User: The target is large ribosomal subunit protein bL25 from Aliivibrio salmonicida, and the binder is an 86-residue minibinder.

Target sequence: MKFEAVVRTEQGKGASRRLRHAGKFPAIVYGGTEAPVSIELIHFDVINQMDKPEFYEAIELVIDGATVKVKPQDVQRHAFKPKVEHMDFIRI

Starting binder: GMPSQEDIDKDIEIVSKIVEMMKKDEGTYEEYNSLKEQLIEMALKNPEVGKEAIKRYEARGVSDESLGMFKYIVIDVREEAEKLLQ

In silico complex, binder last:
């Protein structure tokens, strides 16, 4: 499975709240030999796949046209509403 | 064990209510938490109930948005129930 990702240009709690209002959520990609990258993902695209075992094994992120293989490392959920607040991905 | 039809129908009812509340941007912390606690209790009784509920909900031909939210809730509930068993 493959998701389009956009590199974030703004950081912090205010920027993160604006992303979530727009139907997106922040994530970070780290590990391997490259520096960590802050990205944003489309919430609906991700939650439609999270019931599949494959999601937790390996996924592909397309970042600025480049495909990166990653594994979800952590999922931060809203305290009571059914939505994703943030994700960590590790490069594999 | 196999979940009863009644348990599956109740699971669908509760999860569907949470989905509806989310789509309308309605509900308090207490309302969401009360519904989630009922789902967790049902998952502790029979961990297969949410999986069966997803199959039947999907078969209704609902929107991708509604199905995604439904699936998310079931997985979140299952994870919480598993934590309580450890």
């Amino acid at each position: 499975m493959k998701f389009e990702a956009v590199v974030r240009t703004e950081q912090g709690k205010g920027a993160s709240r604006r992303l979530r209002h727009a139907g997106k959520f922040p994530a970070i990609v780290y590990g391997g030999t490259e520096a960590p990258v802050s990205i944003e993902l489309i919430h609906f695209d991700v939650i439609n796949q999270m019931d599949k075992p494959e999601f937790y094994e390996a996924i592909e992120l397309v970042i600025d046209g480049a495909t990166v293989k990653v594994k979800p490392q952590d999922v931060q959920r809203h305290a009571f509403k059914p939505k994703v607040e943030h994700m960590d991905f590790i490069r594999i | 064990g196999m979940p009863s039809q009644e348990d599956i129908d109740k699971d669908i009812e509760i999860v569907s209510k949470i989905v509806e509340m989310m789509k309308k941007d309605e509900g308090t912390y207490e309302e969401y938490n009360s519904l989630k606690e009922q789902l967790i209790e049902m998952a502790l009784k029979n961990p297969e109930v949410g999986k069966e509920a997803i199959k039947r909900y999907e078969a209704r031909g609902v929107s991708d948005e509604s199905l995604g939210m439904f699936k998310y809730i079931v997985i979140d509930v299952r994870e919480e129930a598993e934590k309580l068993l450890q």

Where do they meet?

Expert: The target's site includes a helical stretch around Phe44, Asn48 and Met50, the adjacent Asp51, Arg77 on a strand, and a loop carrying Phe80, Lys81 and Pro82. The binder covers it mainly with helix 4, helped by helices 1 and 2. All structures and effects on binding here are computed, with no experimental test. Each design is compared with the template, the best design so far.

User: What does Asp25Tyr + Asp76Glu do to the binder?

Expert: The pair is predicted to be deleterious. Asp25, in a loop, and Asp76, on helix 4, form salt bridges with the target's Lys81 and Arg77, respectively. The mutant cannot be placed reliably, and neither mutation can be blamed individually.

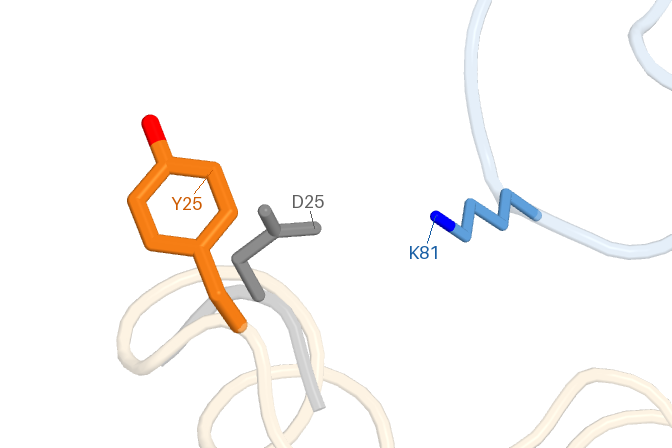
Asp25Tyr near target Lys81, overlaid on the template's pose, with the old side chain gray, the new one orange and target residues blue. These views use one predicted model apiece and draw its polar contacts as dashes; the discussion ignores those that don't recur across predictions.

User: And Glu79Phe?

Expert: It scores below the template. Glu79 on helix 4 pairs with target Arg77, and phenylalanine lacks the charge for that. This may explain the drop, though the new binding arrangement is uncertain.

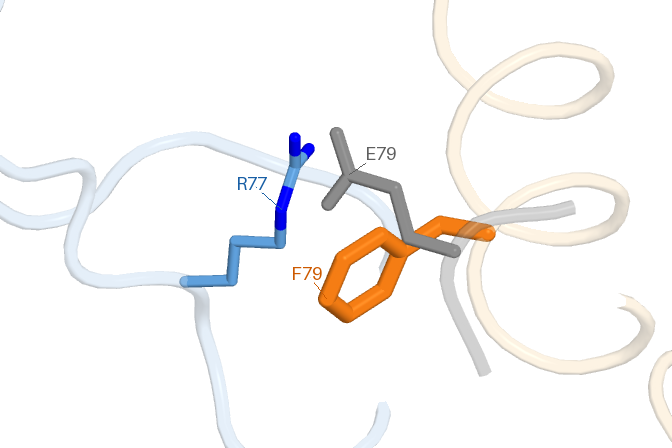
Glu79Phe beside target Arg77.

User: What about Thr28Ile?

Expert: This mutation is predicted to be deleterious. The loop threonine only grazes target Phe80, and the mutant has no dependable placement, so contacts offer no explanation.

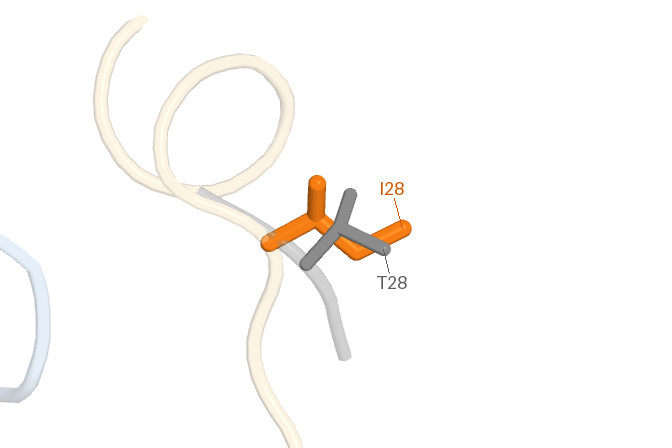
Thr28Ile, with no target residue close enough to draw.

User: How does Tyr29Glu fare?

Expert: It scores above the starting design and becomes the template. Either side chain on helix 2 rests against target Phe80. Elsewhere, binder Glu65 leaves target Phe44, and binder Gly68 loses its backbone hydrogen bond to target Asn48. These changes do not account for the gain.

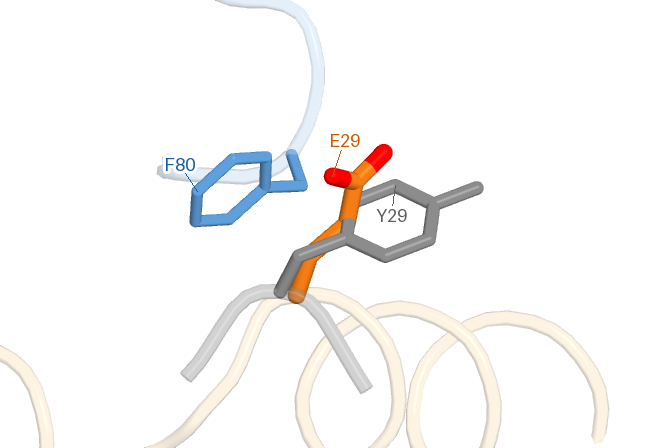
Tyr29Glu beside target Phe80.

User: What happens with Tyr72Leu?

Expert: The change is predicted to be neutral, so the template stays. Tyr72 on helix 4 lies among the target's Ile47, Met50, Arg77, Pro82, Lys83 and Val84, hydrogen bonding to Arg77 and the Lys83 backbone. Leucine keeps only the packing with Ile47, Pro82 and Lys83. Perhaps in compensation, binder Asp64 gains a backbone hydrogen bond to target Asn48, and binder Ile75 reaches target Met50.

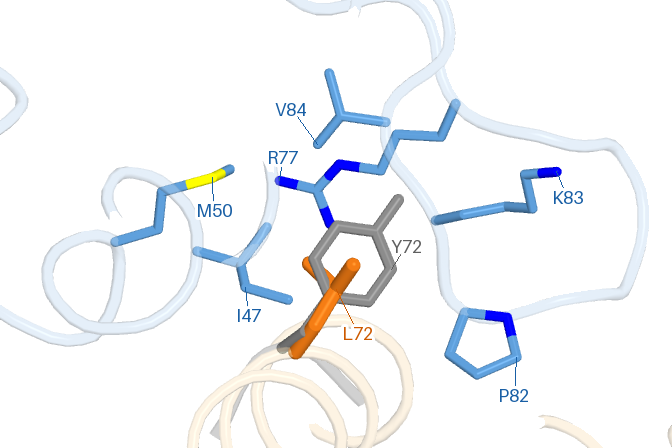
Tyr72Leu among target Ile47, Met50, Arg77, Pro82, Lys83 and Val84.

User: And Asp64Lys + Tyr72Leu?

Expert: Together they are predicted to be beneficial, and both enter the template. Lys64 on helix 4 keeps the aspartate's contact with target Phe44 and adds a backbone hydrogen bond to Asn48, while Leu72 meets target Arg77, Pro82 and Lys83. Binder Gly68 also regains its bond to Asn48. Since Tyr72Leu alone is neutral, Lys64 probably supplies the gain, though it may depend on the leucine.

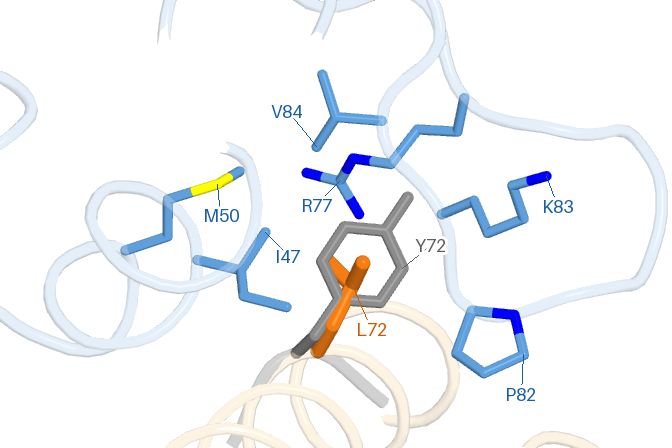
Tyr72Leu in the double mutant, with target Ile47, Met50, Arg77, Pro82, Lys83 and Val84.

User: What does Val15Ala do?

Expert: It scores above the template and is carried forward. Neither side chain at this helix 1 position touches the target consistently, so the contacts leave the benefit unexplained.

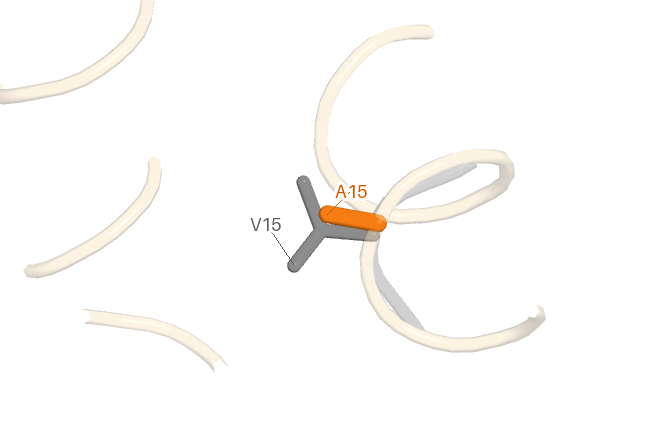
Val15Ala, with no target residue within drawing range.

User: How about Ile75Phe?

Expert: That design falls far below the template. Ile75 on helix 4 sits against target Met50 and Asp51. The phenyl ring instead meets target Tyr56 and Arg77, and binder Glu79 loses its salt bridge to Arg77. The larger side chain probably fits poorly and disturbs that pairing.

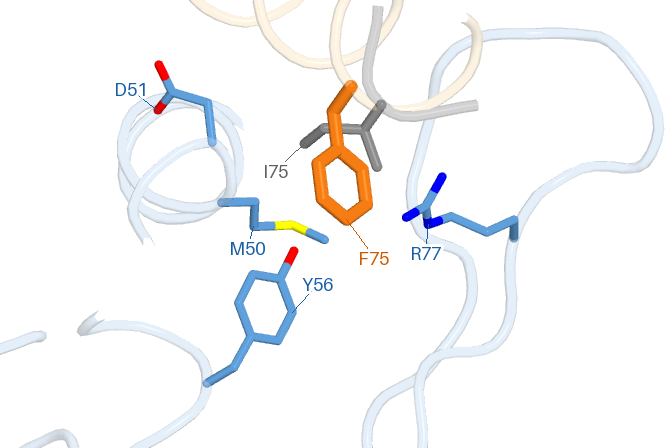
Ile75Phe with target Met50, Asp51, Tyr56 and Arg77.

User: And Met22Ala?

Expert: It is predicted to be beneficial and joins the template. Methionine on helix 1 touches target Lys81, Pro82 and Lys83, whereas alanine touches only Pro82. Binder Lys36 gains a hydrogen bond to the target's Phe80 backbone, and binder Met69 reaches Pro82. A smaller side chain may let this target loop settle better against the binder.

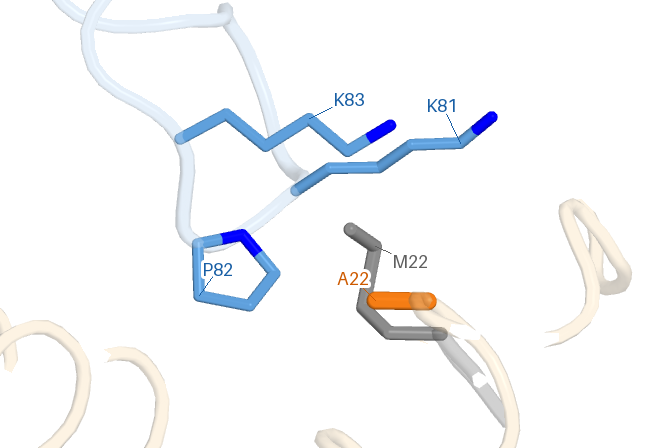
Met22Ala beside target Lys81, Pro82 and Lys83.

User: What is the effect of Lys71His?

Expert: The prediction is strongly deleterious. Lys71 on helix 4 forms a salt bridge with target Asp51 and a hydrogen bond to the Asn48 backbone. Histidine touches and hydrogen bonds to Asp51 only, and the template's salt bridge from Lys64 to target Asp45 disappears. Shorter and mostly uncharged, histidine seems a poor substitute.

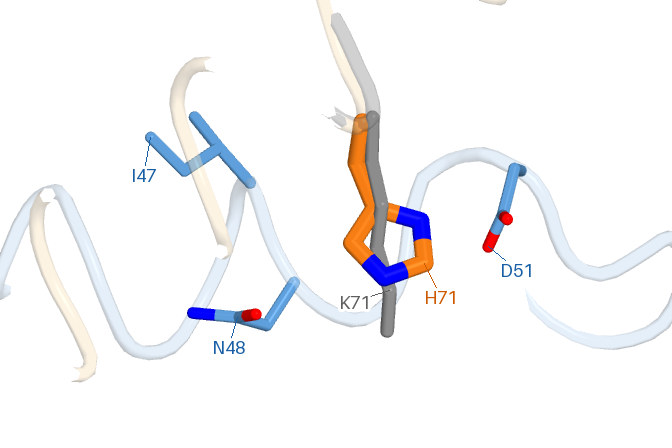
Lys71His with target Ile47, Asn48 and Asp51.

User: And Ile75Asp?

Expert: This scores below the template. Aspartate trades packing against target Met50 and Asp51 for a salt bridge with Arg77, while binder Asp76 and Glu79 both lose theirs. The new acid appears to compete for an arginine that already has partners.

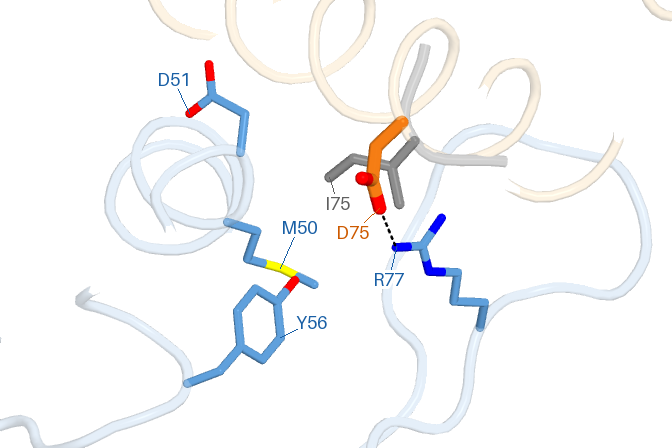
Ile75Asp with target Met50, Asp51, Tyr56 and Arg77.

User: What about Asp25Ser?

Expert: It is predicted to be neutral and is not kept. Serine gives up the salt bridge with target Lys81 and finds no lasting contact, and binder Lys36 loses its bond to target Phe80. Both interactions therefore look dispensable.

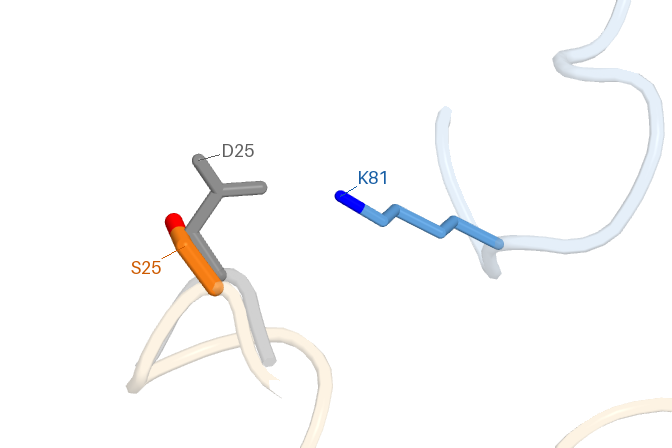
Asp25Ser near target Lys81.

User: How does Leu72Lys do?

Expert: It scores far below the template. Leucine nestles among target Met50, Arg77, Pro82 and Lys83. Lysine touches Arg77, Pro82 and Val84, bringing its positive charge close to the arginine's. Repulsion within a partly nonpolar patch is the likely cost.

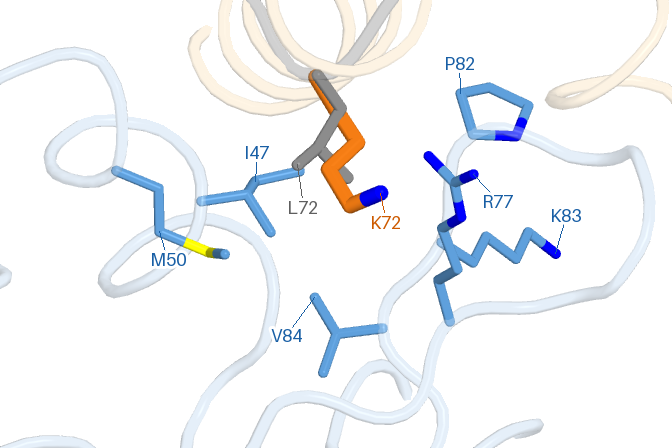
Leu72Lys among target Ile47, Met50, Arg77, Pro82, Lys83 and Val84.

User: And Arg60Met?

Expert: The design scores about level with the template, which stays. Neither residue at this helix 3 position has a persistent target contact. Binder Glu79 loses its bridge to target Arg77 without evident cost.

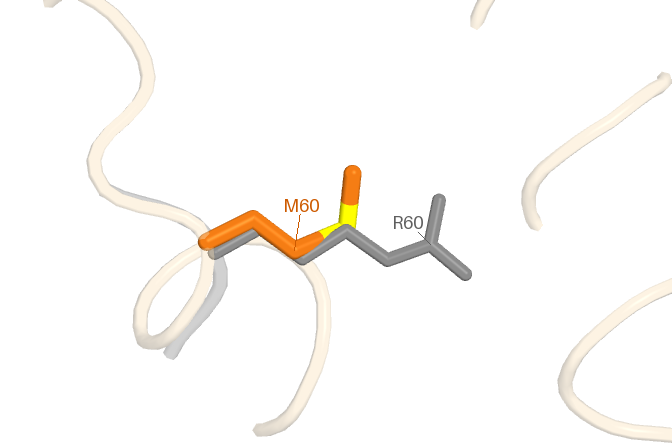
Arg60Met, with no target residue near enough to show.

User: What does Glu29Ile change?

Expert: Its predicted effect is neutral, and Glu29 remains. Both residues lean on target Phe80, suggesting that negative charge is not required here. Binder Glu65 regains target Phe44, while binder Lys36 loses its bond to Phe80.

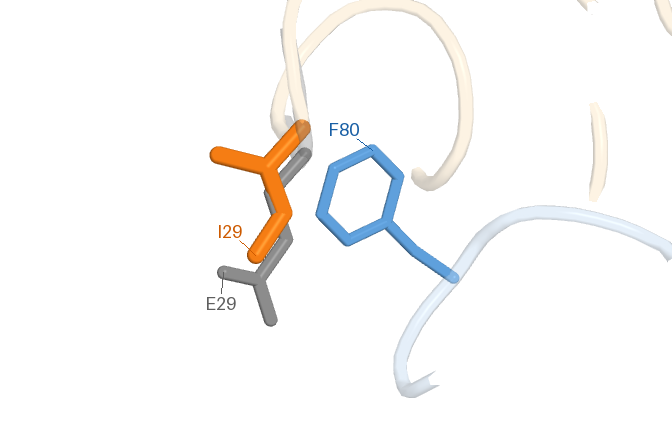
Glu29Ile beside target Phe80.

User: And Glu29Leu + Lys71Asp?

Expert: This pair is predicted to be strongly deleterious. In the template, Glu29 touches target Phe80 and Lys71 holds target Asn48 and Asp51, but the mutant complex is too uncertain to read. An acid facing Asp51 is the likelier culprit, although neither mutation is tested alone.

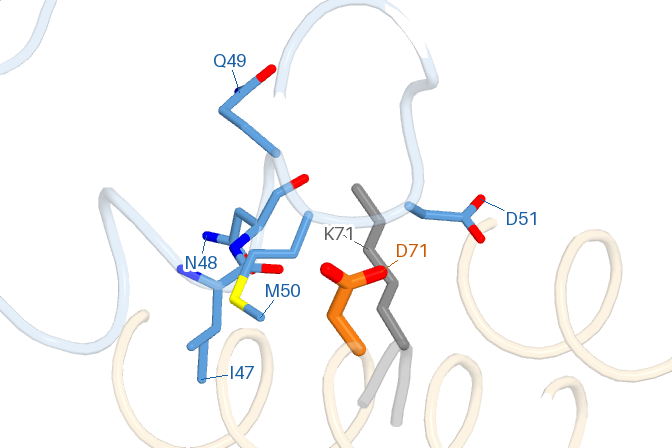
Lys71Asp with target Ile47, Asn48, Gln49, Met50 and Asp51.

User: What about Lys71Tyr?

Expert: It lands far below the template. Tyrosine still touches target Asp51 but loses the salt bridge and the bond to Asn48. Binder Lys64 also lets go of target Asp45 and Asn48. As with histidine, the result suggests a need for lysine's reach and positive charge.

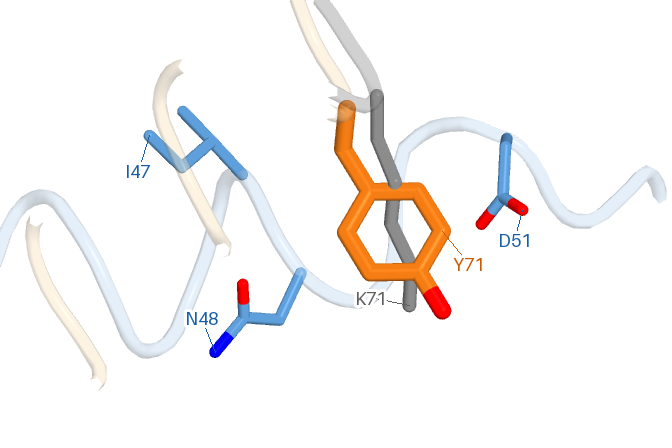
Lys71Tyr with target Ile47, Asn48 and Asp51.

User: How does Tyr32Asp fare?

Expert: It is predicted to be neutral, leaving the template unchanged. Aspartate on helix 2 keeps tyrosine's contacts with target Phe80 and Lys81 and adds a salt bridge to Lys81. Binder Asp25 loses its own, so one bridge seems simply to replace another.

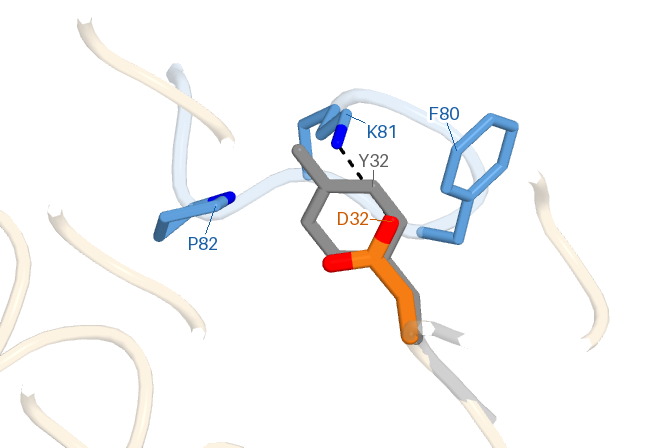
Tyr32Asp beside target Phe80, Lys81 and Pro82.

User: And Gly68Pro?

Expert: The design scores far below the template. Proline replaces glycine's backbone hydrogen bond to target Asn48 with packing against Phe44, Ile47 and Asn48, and binder Lys64 loses its links to target Asp45 and Asn48. Proline is rigid and lacks a backbone amide hydrogen, so it may distort helix 4.

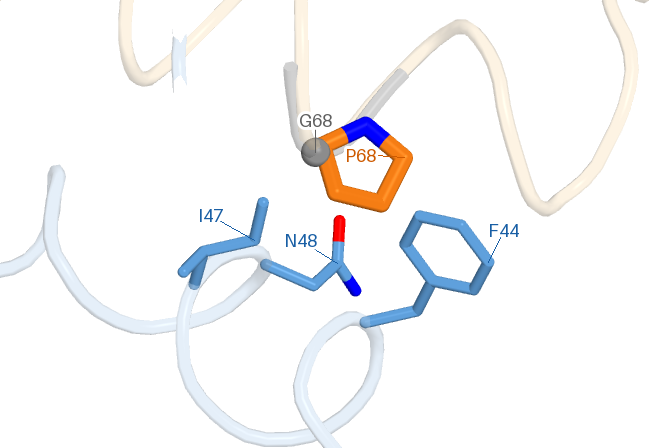
Gly68Pro with target Phe44, Ile47 and Asn48.

User: Which design is best overall?

Expert: The one carrying Val15Ala + Met22Ala + Tyr29Glu + Asp64Lys + Tyr72Leu. It scores far above the start, and its interface is predicted with confidence.

Final binder: GMPSQEDIDKDIEIASKIVEMAKKDEGTEEEYNSLKEQLIEMALKNPEVGKEAIKRYEARGVSKESLGMFKLIVIDVREEAEKLLQ

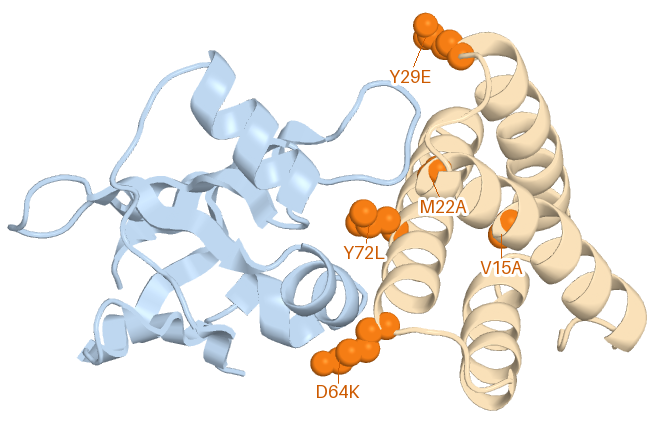
The final complex, with the target pale blue, the binder pale orange and side chains that differ from the start as orange spheres.

User: What does this target want from a binder?

Expert: The predictions favor an interface carried by helix 4, with positive residues toward one end, nonpolar ones in the middle and acids toward the other end. Binder Lys64 and Lys71 face target Asp45, Asn48 and Asp51, with Gly68 bonding to Asn48 between them. Leucine or tyrosine at position 72 and isoleucine at 75 cover the surface around target Met50 and Pro82. Binder Asp76 and Glu79 pair with target Arg77.

At the target's loop, the predictions favor a small alanine at binder position 22, joining Ile18, Met69 and Ile73 around target Pro82. Glutamate or isoleucine at 29 suits target Phe80, and binder positions 25 and 32 tolerate serine and aspartate, respectively. Alanine is also favored at 15, though it makes no steady contact.

The predictions disfavor replacing the binder's Lys71, a positive charge at 72, an aromatic ring or acid at 75, proline at 68, phenylalanine at 79 and isoleucine at 28.